The target was ureidoglycolate hydrolase from Selaginella moellendorffii.

Target sequence: MLGSIPALGDIARARLKLRAVPVTEENFNLANGIPRFYLMELKKTGLRFKRITHHARVTQCLGSVGAHPWYMAVSPPSIVDPSSQHEGAVRSNAGGHYYLPPSHASVQVFKIDGPRFINLNEGTWHAGPLFGDRDSMVFYNLELSDTNVVDHTTHVFKDDVLIED

Starting minibinder: MRRTETITLKLIVAASNGKLTLPDDTLKYRNDDGREVTIRVRPKIRKIERISDDKLRFRVVITFTIEED

This is the structural model for those sequences.
């Protein structure tokens, strides 16, 4: 089923999992630089994307201020060992590590609803925050001070990925 | 209506000679009613625990208070 976006019914379970997880037990790895917790105002883009990004050296905390609903598209990490013979591996210009390009078929979309945040593990591909019902939203974000300069690996899909709610 | 959220996170950080400082942040934006509102973030360190012998890594429990006026 090429080009399909995963159904959003499972987001309710992911939302409950994120809310029910003892978030104080989650370890965010910020040891590779200077931690930065900041606020960002994002304008709506609608429920579509063409670019998907991973950070190889940090786990990232991201949540909406005011608990307004939003979406995050994710795909599993695909960083590979450079000593392995991986056909199609690409070297990141941002970090020098190697990865397999993500497929749109492996994208899963989560709806985050309520007073909760997500944990993006190192290497997890993500597109978002995505939303369409508000002109703008404010998010809190925890990463490293230089993540978007030195640790920002982007893949561009051939076609837009559309999210059906 | 004023809204306050708190989140508590467990972070693994590298020590800069044993001191950890996280900046607070402030953002002004225009809400749905057309009003300018201010959001402030205040970190509070709850616990610091060394997790390596050479003082390179710490586990820090931090509460962030996020307040919208």
């Amino acid at each position: 089923m090429l080009g399909s976006i995963p159904a959003l019914g499972d987001i309710a379970r992911a939302r409950l999992k994120l809310r029910a997880v003892p978030v104080t037990e989650e370890n965010f790895n910020l040891a590779n630089g200077i931690p930065r917790f900041y606020l960002m105002e994002l304008k709506k883009t609608g429920l579509r994307f063409k670019r998907i990004t991973h950070h190889a050296r940090v786990t990232q905390c991201l949540g909406s201020v005011g608990a307004h609903p939003w979406y995050m598209a994710v795909s599993p990490p695909s960083i590979v060992d450079p000593s392995s013979q991986h056909e199609g591996a690409v070297r990141s210009n941002a970090g020098g590590h190697y990865y397999l390009p993500p497929s749109h078929a492996s994208v899963q979309v989560f709806k985050i609803d309520g007073p909760r945040f997500i944990n993006l593990n190192e290497g997890t591909w993500h597109a978002g925050p995505l939303f369409g019902d508000r002109d703008s939203m404010v998010f809190y974000n925890l990463e490293l001070s230089d993540t978007n300069v030195v640790d920002h690996t982007t893949h561009v899909f051939k076609d837009d990925v559309l999210i059906e709610d | 209506m004023r809204r306050t959220e708190t989140i508590t996170l467990k972070l693994i950080v590298a020590a800069s000679n044993g001191k950890l400082t996280l900046p607070d942040d402030t953002l002004k934006y225009r809400n749905d009613d057309g009003r300018e509102v201010t959001i402030r973030v205040r970190p509070k360190i709850r616990k610091i625990e060394r997790i390596s012998d050479d003082k390179l890594r710490f586990r820090v429990v931090i509460t962030f208070t996020i307040e919208e006026d």

The structures and binding effects described here, however plausible, were all computed rather than measured.

The first variant was L27N/E68L. On the binder's second strand, L27 rested against target L39, E41 and V138, while E68 on the fourth strand only grazed target V65. Here the swaps sharply lowered predicted binding, so the starting design remained the incumbent. The variant could not be placed reliably on the target. A polar asparagine probably suited that largely greasy patch poorly, though E68L may have contributed.

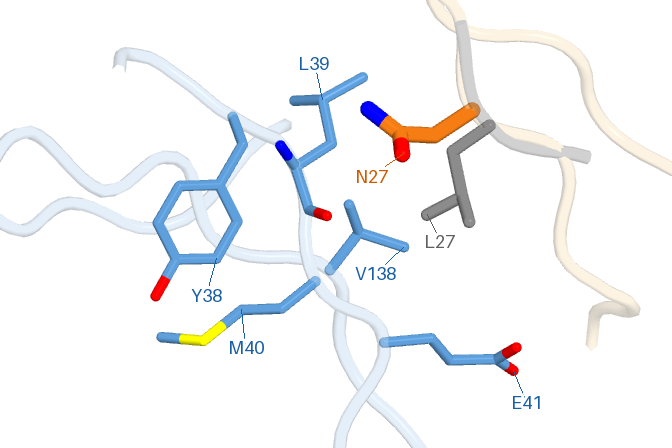
L27N laid onto the earlier pose near target L39, E41 and V138, with the old side chain gray, the new one orange and target residues blue. Only one of the repeated predictions is pictured each time, with dashes for its possible hydrogen bonds; some don't hold up in repeat predictions, and the text doesn't count them.

V13A/F64E changed a first-strand valine that brushed target L30, A31 and P35, and a fourth-strand phenylalanine that leaned on target F37. This form of the binder was predicted to grip less tightly. In a shifted pose, A13 met target P35, while E64 touched target V65 and hydrogen-bonded to Y140 and the G66 backbone. Those bonds apparently did not repay the loss of the aromatic contact and of binder I12's backbone bonds to target F28 and L30.

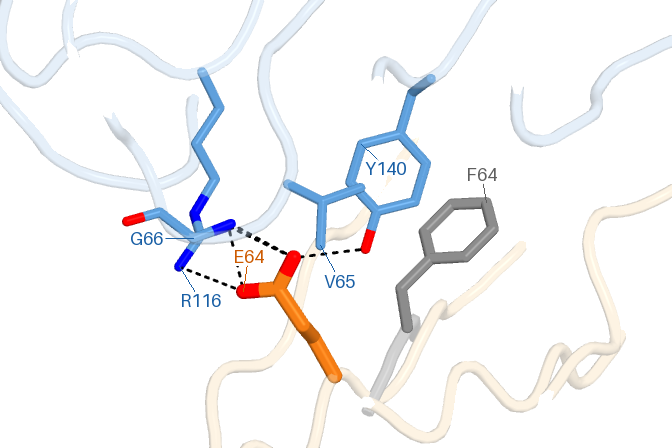
F64E near target V65, G66 and Y140, with the old binder laid onto the new pose.

I7N replaced a first-strand isoleucine nestled among target F37, F117 and Y140. The prediction for I7N: likely a poorer binder than the incumbent. N7 held no lasting contact, although a few appeared elsewhere, including binder F64 against target Y140. That cluster of aromatic rings presumably needed a hydrocarbon partner and had little to offer a small amide.

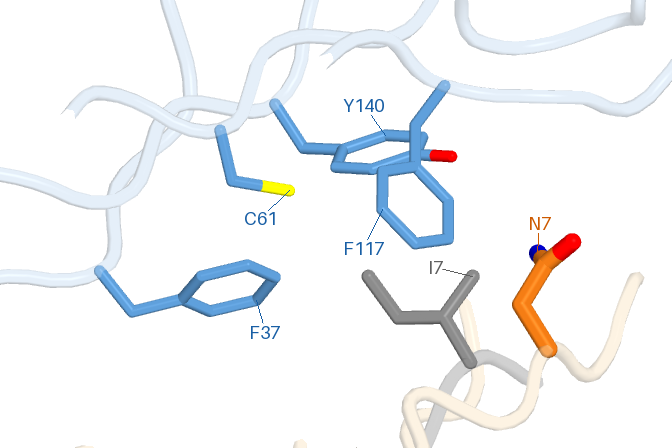
I7N beside target F37, C61, F117 and Y140.

D25Y/K28Y altered the second strand, where D25 lay against target Y38 and hydrogen-bonded to the L39 backbone, and binder K28 just reached target E41. When modeled, the pair appeared to impair binding. Y25 touched target Y38 and L39 without the hydrogen bond, binder Y28 found no steady partner, and binder L27 lost target E41. The added rings seemed a poor trade for a specific polar contact.

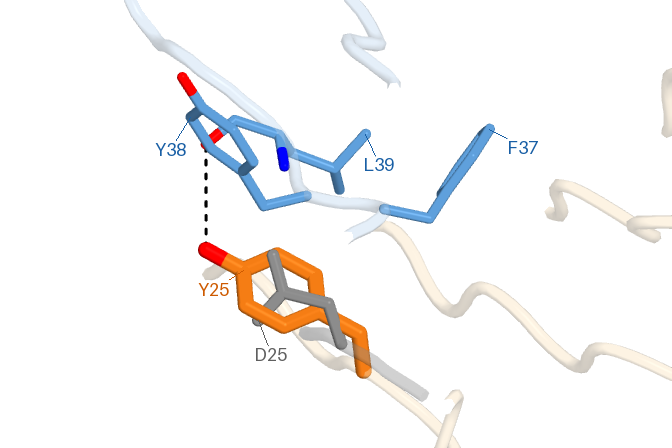
D25Y beside target F37, Y38 and L39.

R3M/I7T changed two first-strand residues: R3, which touched target G66 and bonded to its backbone, and I7 in the target's aromatic cluster. Here the swaps greatly lowered computed binding. M3 made no stable contact, T7 only skimmed target Y140, and the first strand slipped into a different backbone pairing. As with asparagine, a smaller, more polar residue at position 7 probably anchored the strand poorly, although its effect was not isolated here.

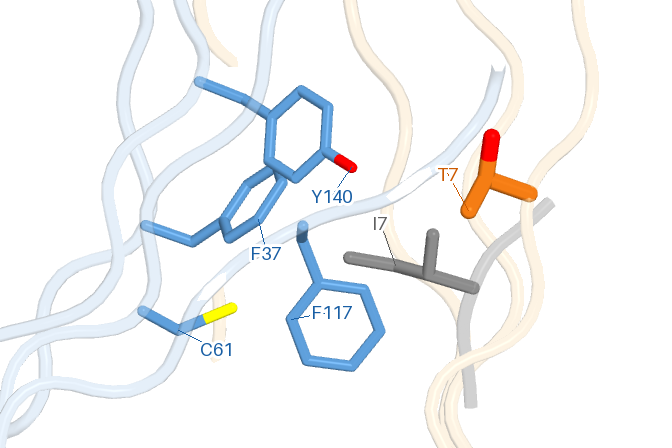
I7T beside target F37, C61, F117 and Y140.

R3V/K28L again replaced the arginine bonded to target G66, along with the lysine at the fringe of target E41. This form was predicted to grip about as tightly and was not kept. V3 grazed target V65 and G66, and binder L28 stayed marginal. The arginine's hydrogen bond thus looked dispensable, which cast more suspicion on I7T in the previous variant.

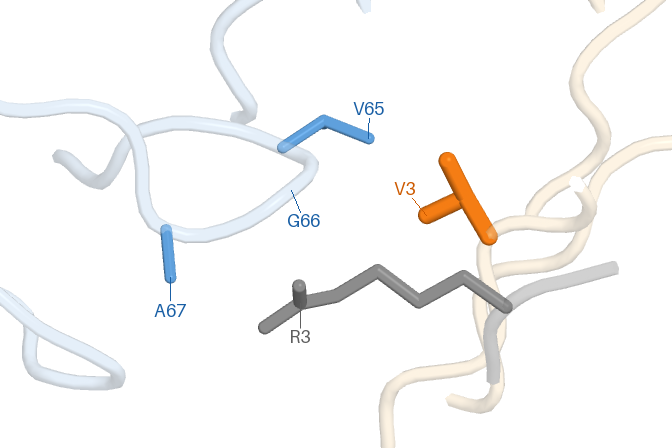
R3V beside target V65, G66 and A67.

I66V trimmed one carbon from a fourth-strand residue lying against target V65 and Y140. The computed verdict on I66V: likely a far poorer binder than the incumbent. V66 retained target Y140 but no longer reached V65, and binder L11 lost target L142. Isoleucine's extra reach seemed to matter for seating the binder, conservative as the swap looked.

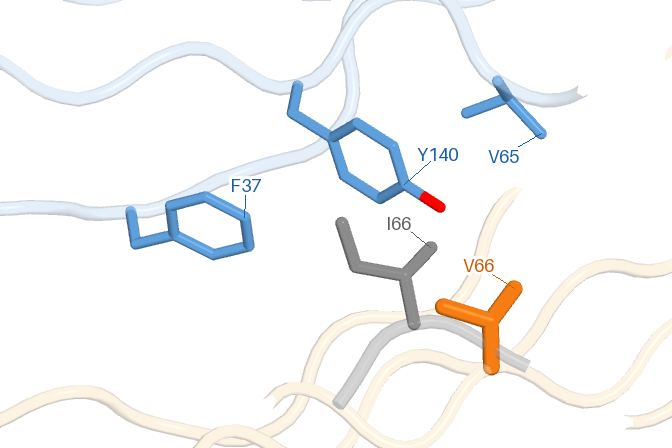
I66V beside target F37, V65 and Y140.

F64M changed only the fourth-strand ring that met target F37. In the model, it appeared to impair binding severely. M64 still touched target F37, but the pose moved, and binder I7, L9 and L11 lost target F117, F28 and L30, respectively. Both variants at position 64 shifted the binder, suggesting that the rigid ring set an orientation that flexible side chains could not hold.

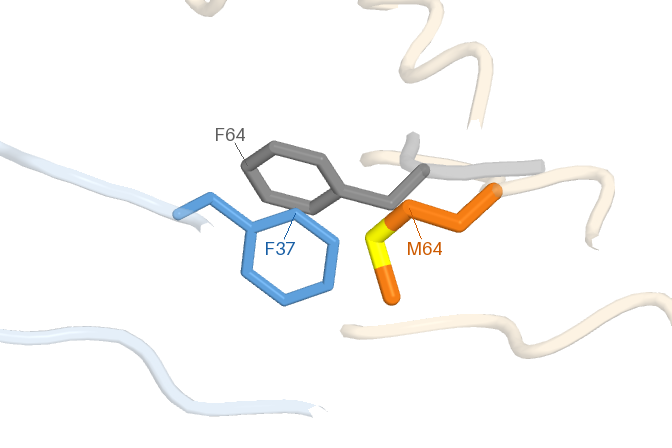
F64M beside target F37.

I7M/L27I made hydrophobic swaps at the binder's contact with target F37, F117 and Y140 and at its contact with target L39, E41 and V138. Here predicted binding fell steeply. No trustworthy pose emerged, so neither swap could be singled out. Side-chain shape may have mattered as well as greasiness, since methionine is more flexible and isoleucine branches closer to the backbone than leucine.

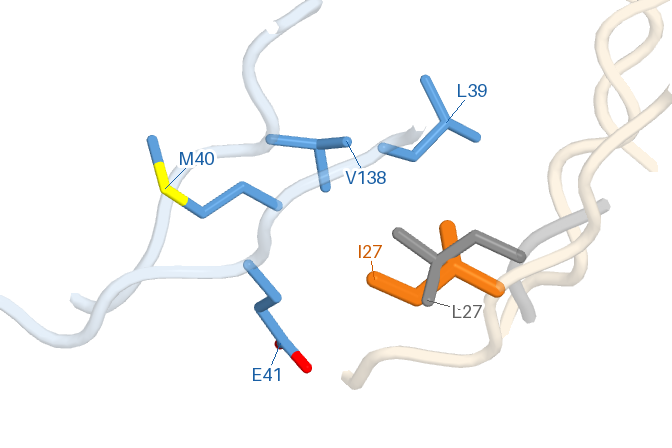
L27I with target L39, M40, E41 and V138.

I39D replaced a third-strand isoleucine that sat against target L39, V65 and V138. The I39D form was predicted to grip far less tightly. D39 had no steady partner, the pose shifted, and binder L22 and D25 lost their earlier contacts. Burying a carboxylate among hydrocarbons means stripping away its water with nothing in return, which likely drove the rearrangement.

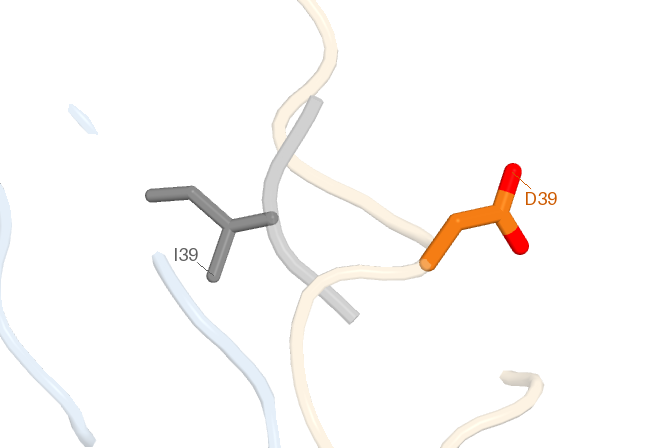
I39D, with the old binder laid onto the new pose and no target residue close enough to draw.

In I12M/L27R, the original first-strand I12 touched target N27 and paired backbones with F28, L30 and A31, while binder L27 covered target L39, E41 and V138. The forecast for the pair: likely a much poorer binder. M12 touched target N29 and kept the bonds to F28 and L30, but not A31. Binder R27 touched target L39 and bonded to its backbone, yet left V138 and formed no salt bridge with E41. Losses at either site could have been responsible.

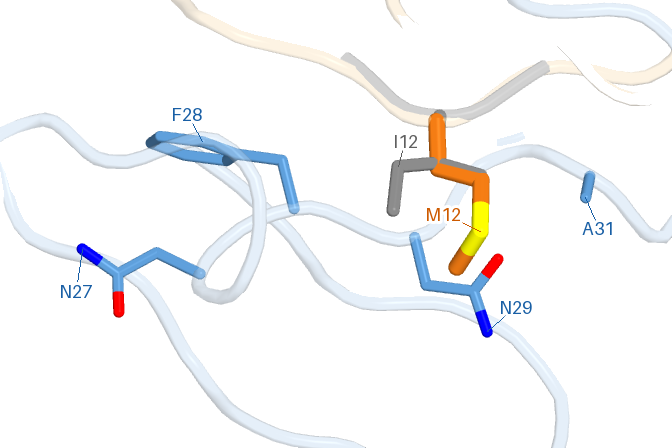
I12M beside target N27, F28, N29 and A31.

T8M replaced a first-strand threonine resting on target T24. As modeled, this swap appeared to impair binding heavily. Without a dependable pose, there were no contacts to explain why. Threonine's preference for strands, or its compact size, may have counted for more than its modest contact implied.

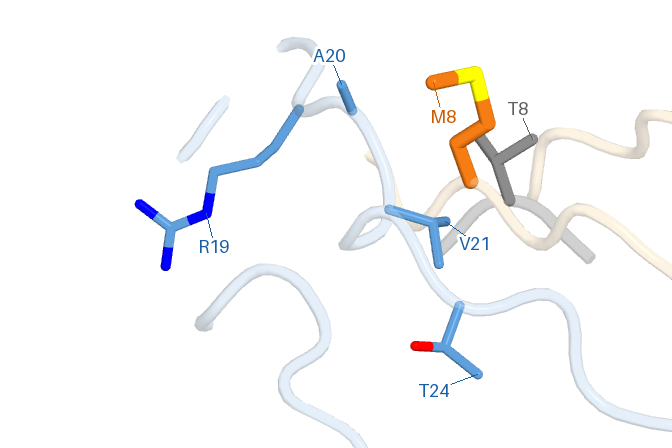
T8M with target R19, A20, V21 and T24.

R30K exchanged a second-strand arginine that only brushed target E41 and S136. Here the swap kept predicted binding about steady, and the incumbent stayed. K30 made no persistent contact. A peripheral residue that retained its charge presumably had little to lose.

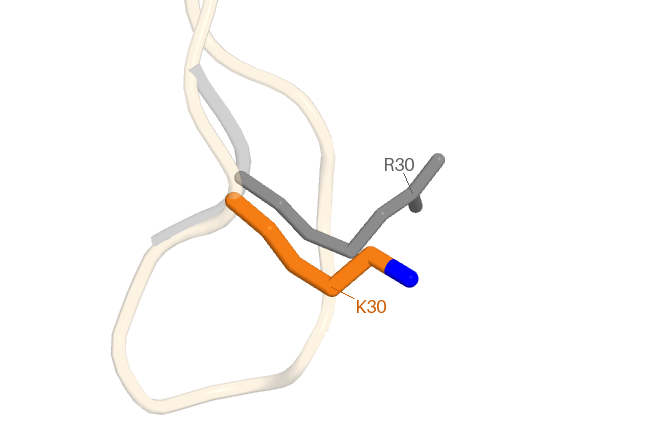
R30K, with no target residue close enough to draw.

E5D/L27F shortened a first-strand glutamate bonded to the target G66 backbone and enlarged the leucine over target L39, E41 and V138. This form was expected to grip far less tightly, and its placement was uncertain. The ring may have been too bulky, or the aspartate too short. Every replacement of binder L27 had fared badly, but always alongside another swap.

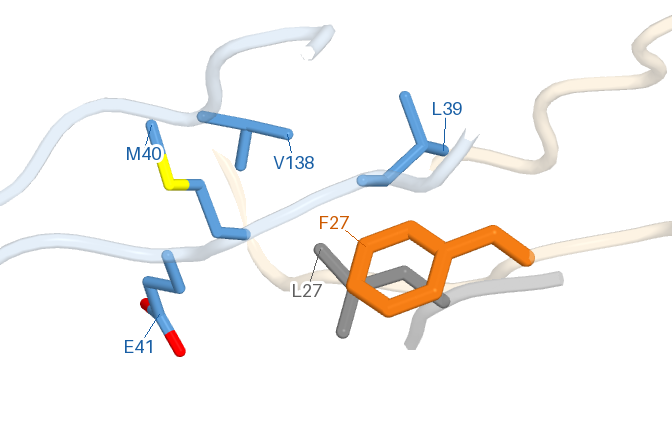
L27F with target L39, M40, E41 and V138.

K10I/L22F changed a first-strand lysine, which touched target E25 and N27 and paired backbones with F28, and a loop leucine lying on target P35. The prediction for K10I/L22F: likely a better binder, and it became the incumbent. I10 kept target E25 and the backbone bond, while binder F22 stayed on target P35. With no new partners, the contacts did not explain the gain. Isoleucine favors strands and aromatic rings stack well on proline, so either swap might have helped.

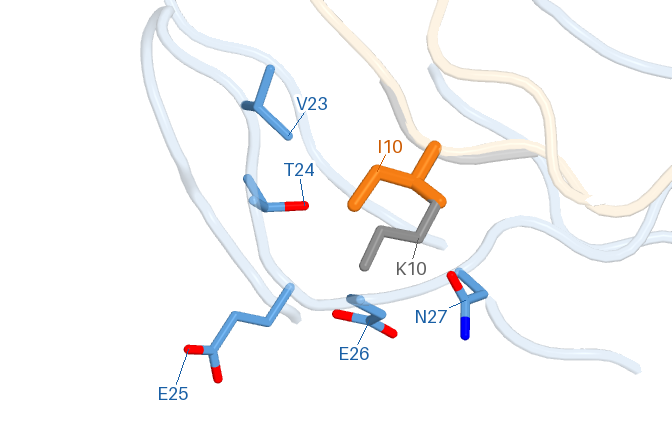
K10I beside target T24, E25, E26 and N27.

L11R, made on that new incumbent, replaced a first-strand leucine tucked among target F28, L30 and L142. Once modeled, it appeared to impair binding badly and was dropped. R11 lay against target E26 and F28 in a shifted pose, and the backbone bonds from binder I10 to target F28 and binder I12 to target L30 disappeared. The hydrophobic site probably could not accommodate a charge, and the strand pairing suffered with it.

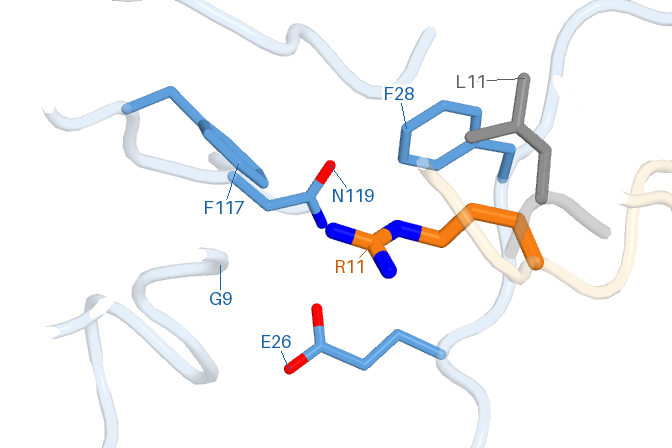
L11R near target E26, F28 and F117, with the old binder laid onto the new pose.

N17Q, also added to K10I/L22F, lengthened a loop residue that had no steady contact with the target. Here the swap raised predicted binding and was kept. Q17 settled against target N32 and G33. The extra methylene likely let the same amide chemistry reach a target loop that asparagine had missed.

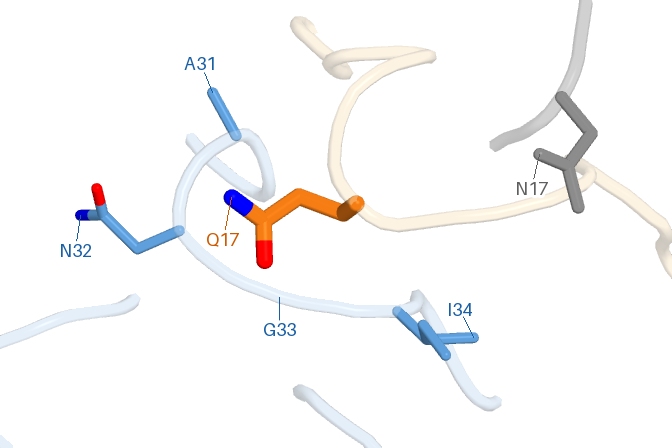
N17Q near target N32 and G33, with the old binder laid onto the new pose.

The best design overall was K10I/N17Q/L22F, which had a confidently modeled interface and was predicted to bind far better than the start.

Final sequence: MRRTETITLILIVAASQGKLTFPDDTLKYRNDDGREVTIRVRPKIRKIERISDDKLRFRVVITFTIEED

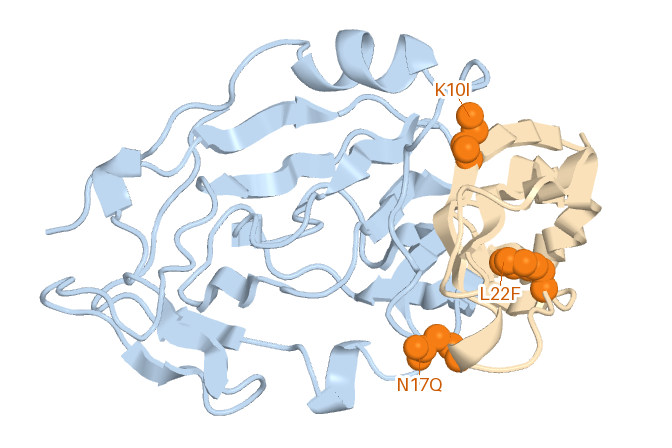
The final complex, with the target pale blue, the binder pale orange and the K10I, N17Q and L22F side chains as orange spheres.

Taken together, the predictions favored a binder that paired the backbone of positions 10 and 12 with target F28, L30 and A31, supported by closely fitted hydrophobic side chains. Single swaps made the clearest case for binder I7 among target F37, F117 and Y140, binder L11 against target F28, L30 and L142, and binder I39 against target L39, V65 and V138. They also favored an aromatic F64, a full-length I66 and a compact T8 on the binder. Leucine looked preferable at position 27, though only paired swaps tested it. Binder L9 and V41 added hydrophobic contacts and D32 formed a salt bridge with target R134, but none was varied.

The predicted gains left that core intact: glutamine at 17 reached target N32 and G33, and isoleucine at 10 arrived together with phenylalanine at 22. Binder positions 3, 28 and 30 tolerated some change. What the predictions disfavored was putting charged or polar groups into the hydrophobic contacts, disturbing the backbone pairing, or shortening or reshaping a core side chain, even with a chemically similar replacement.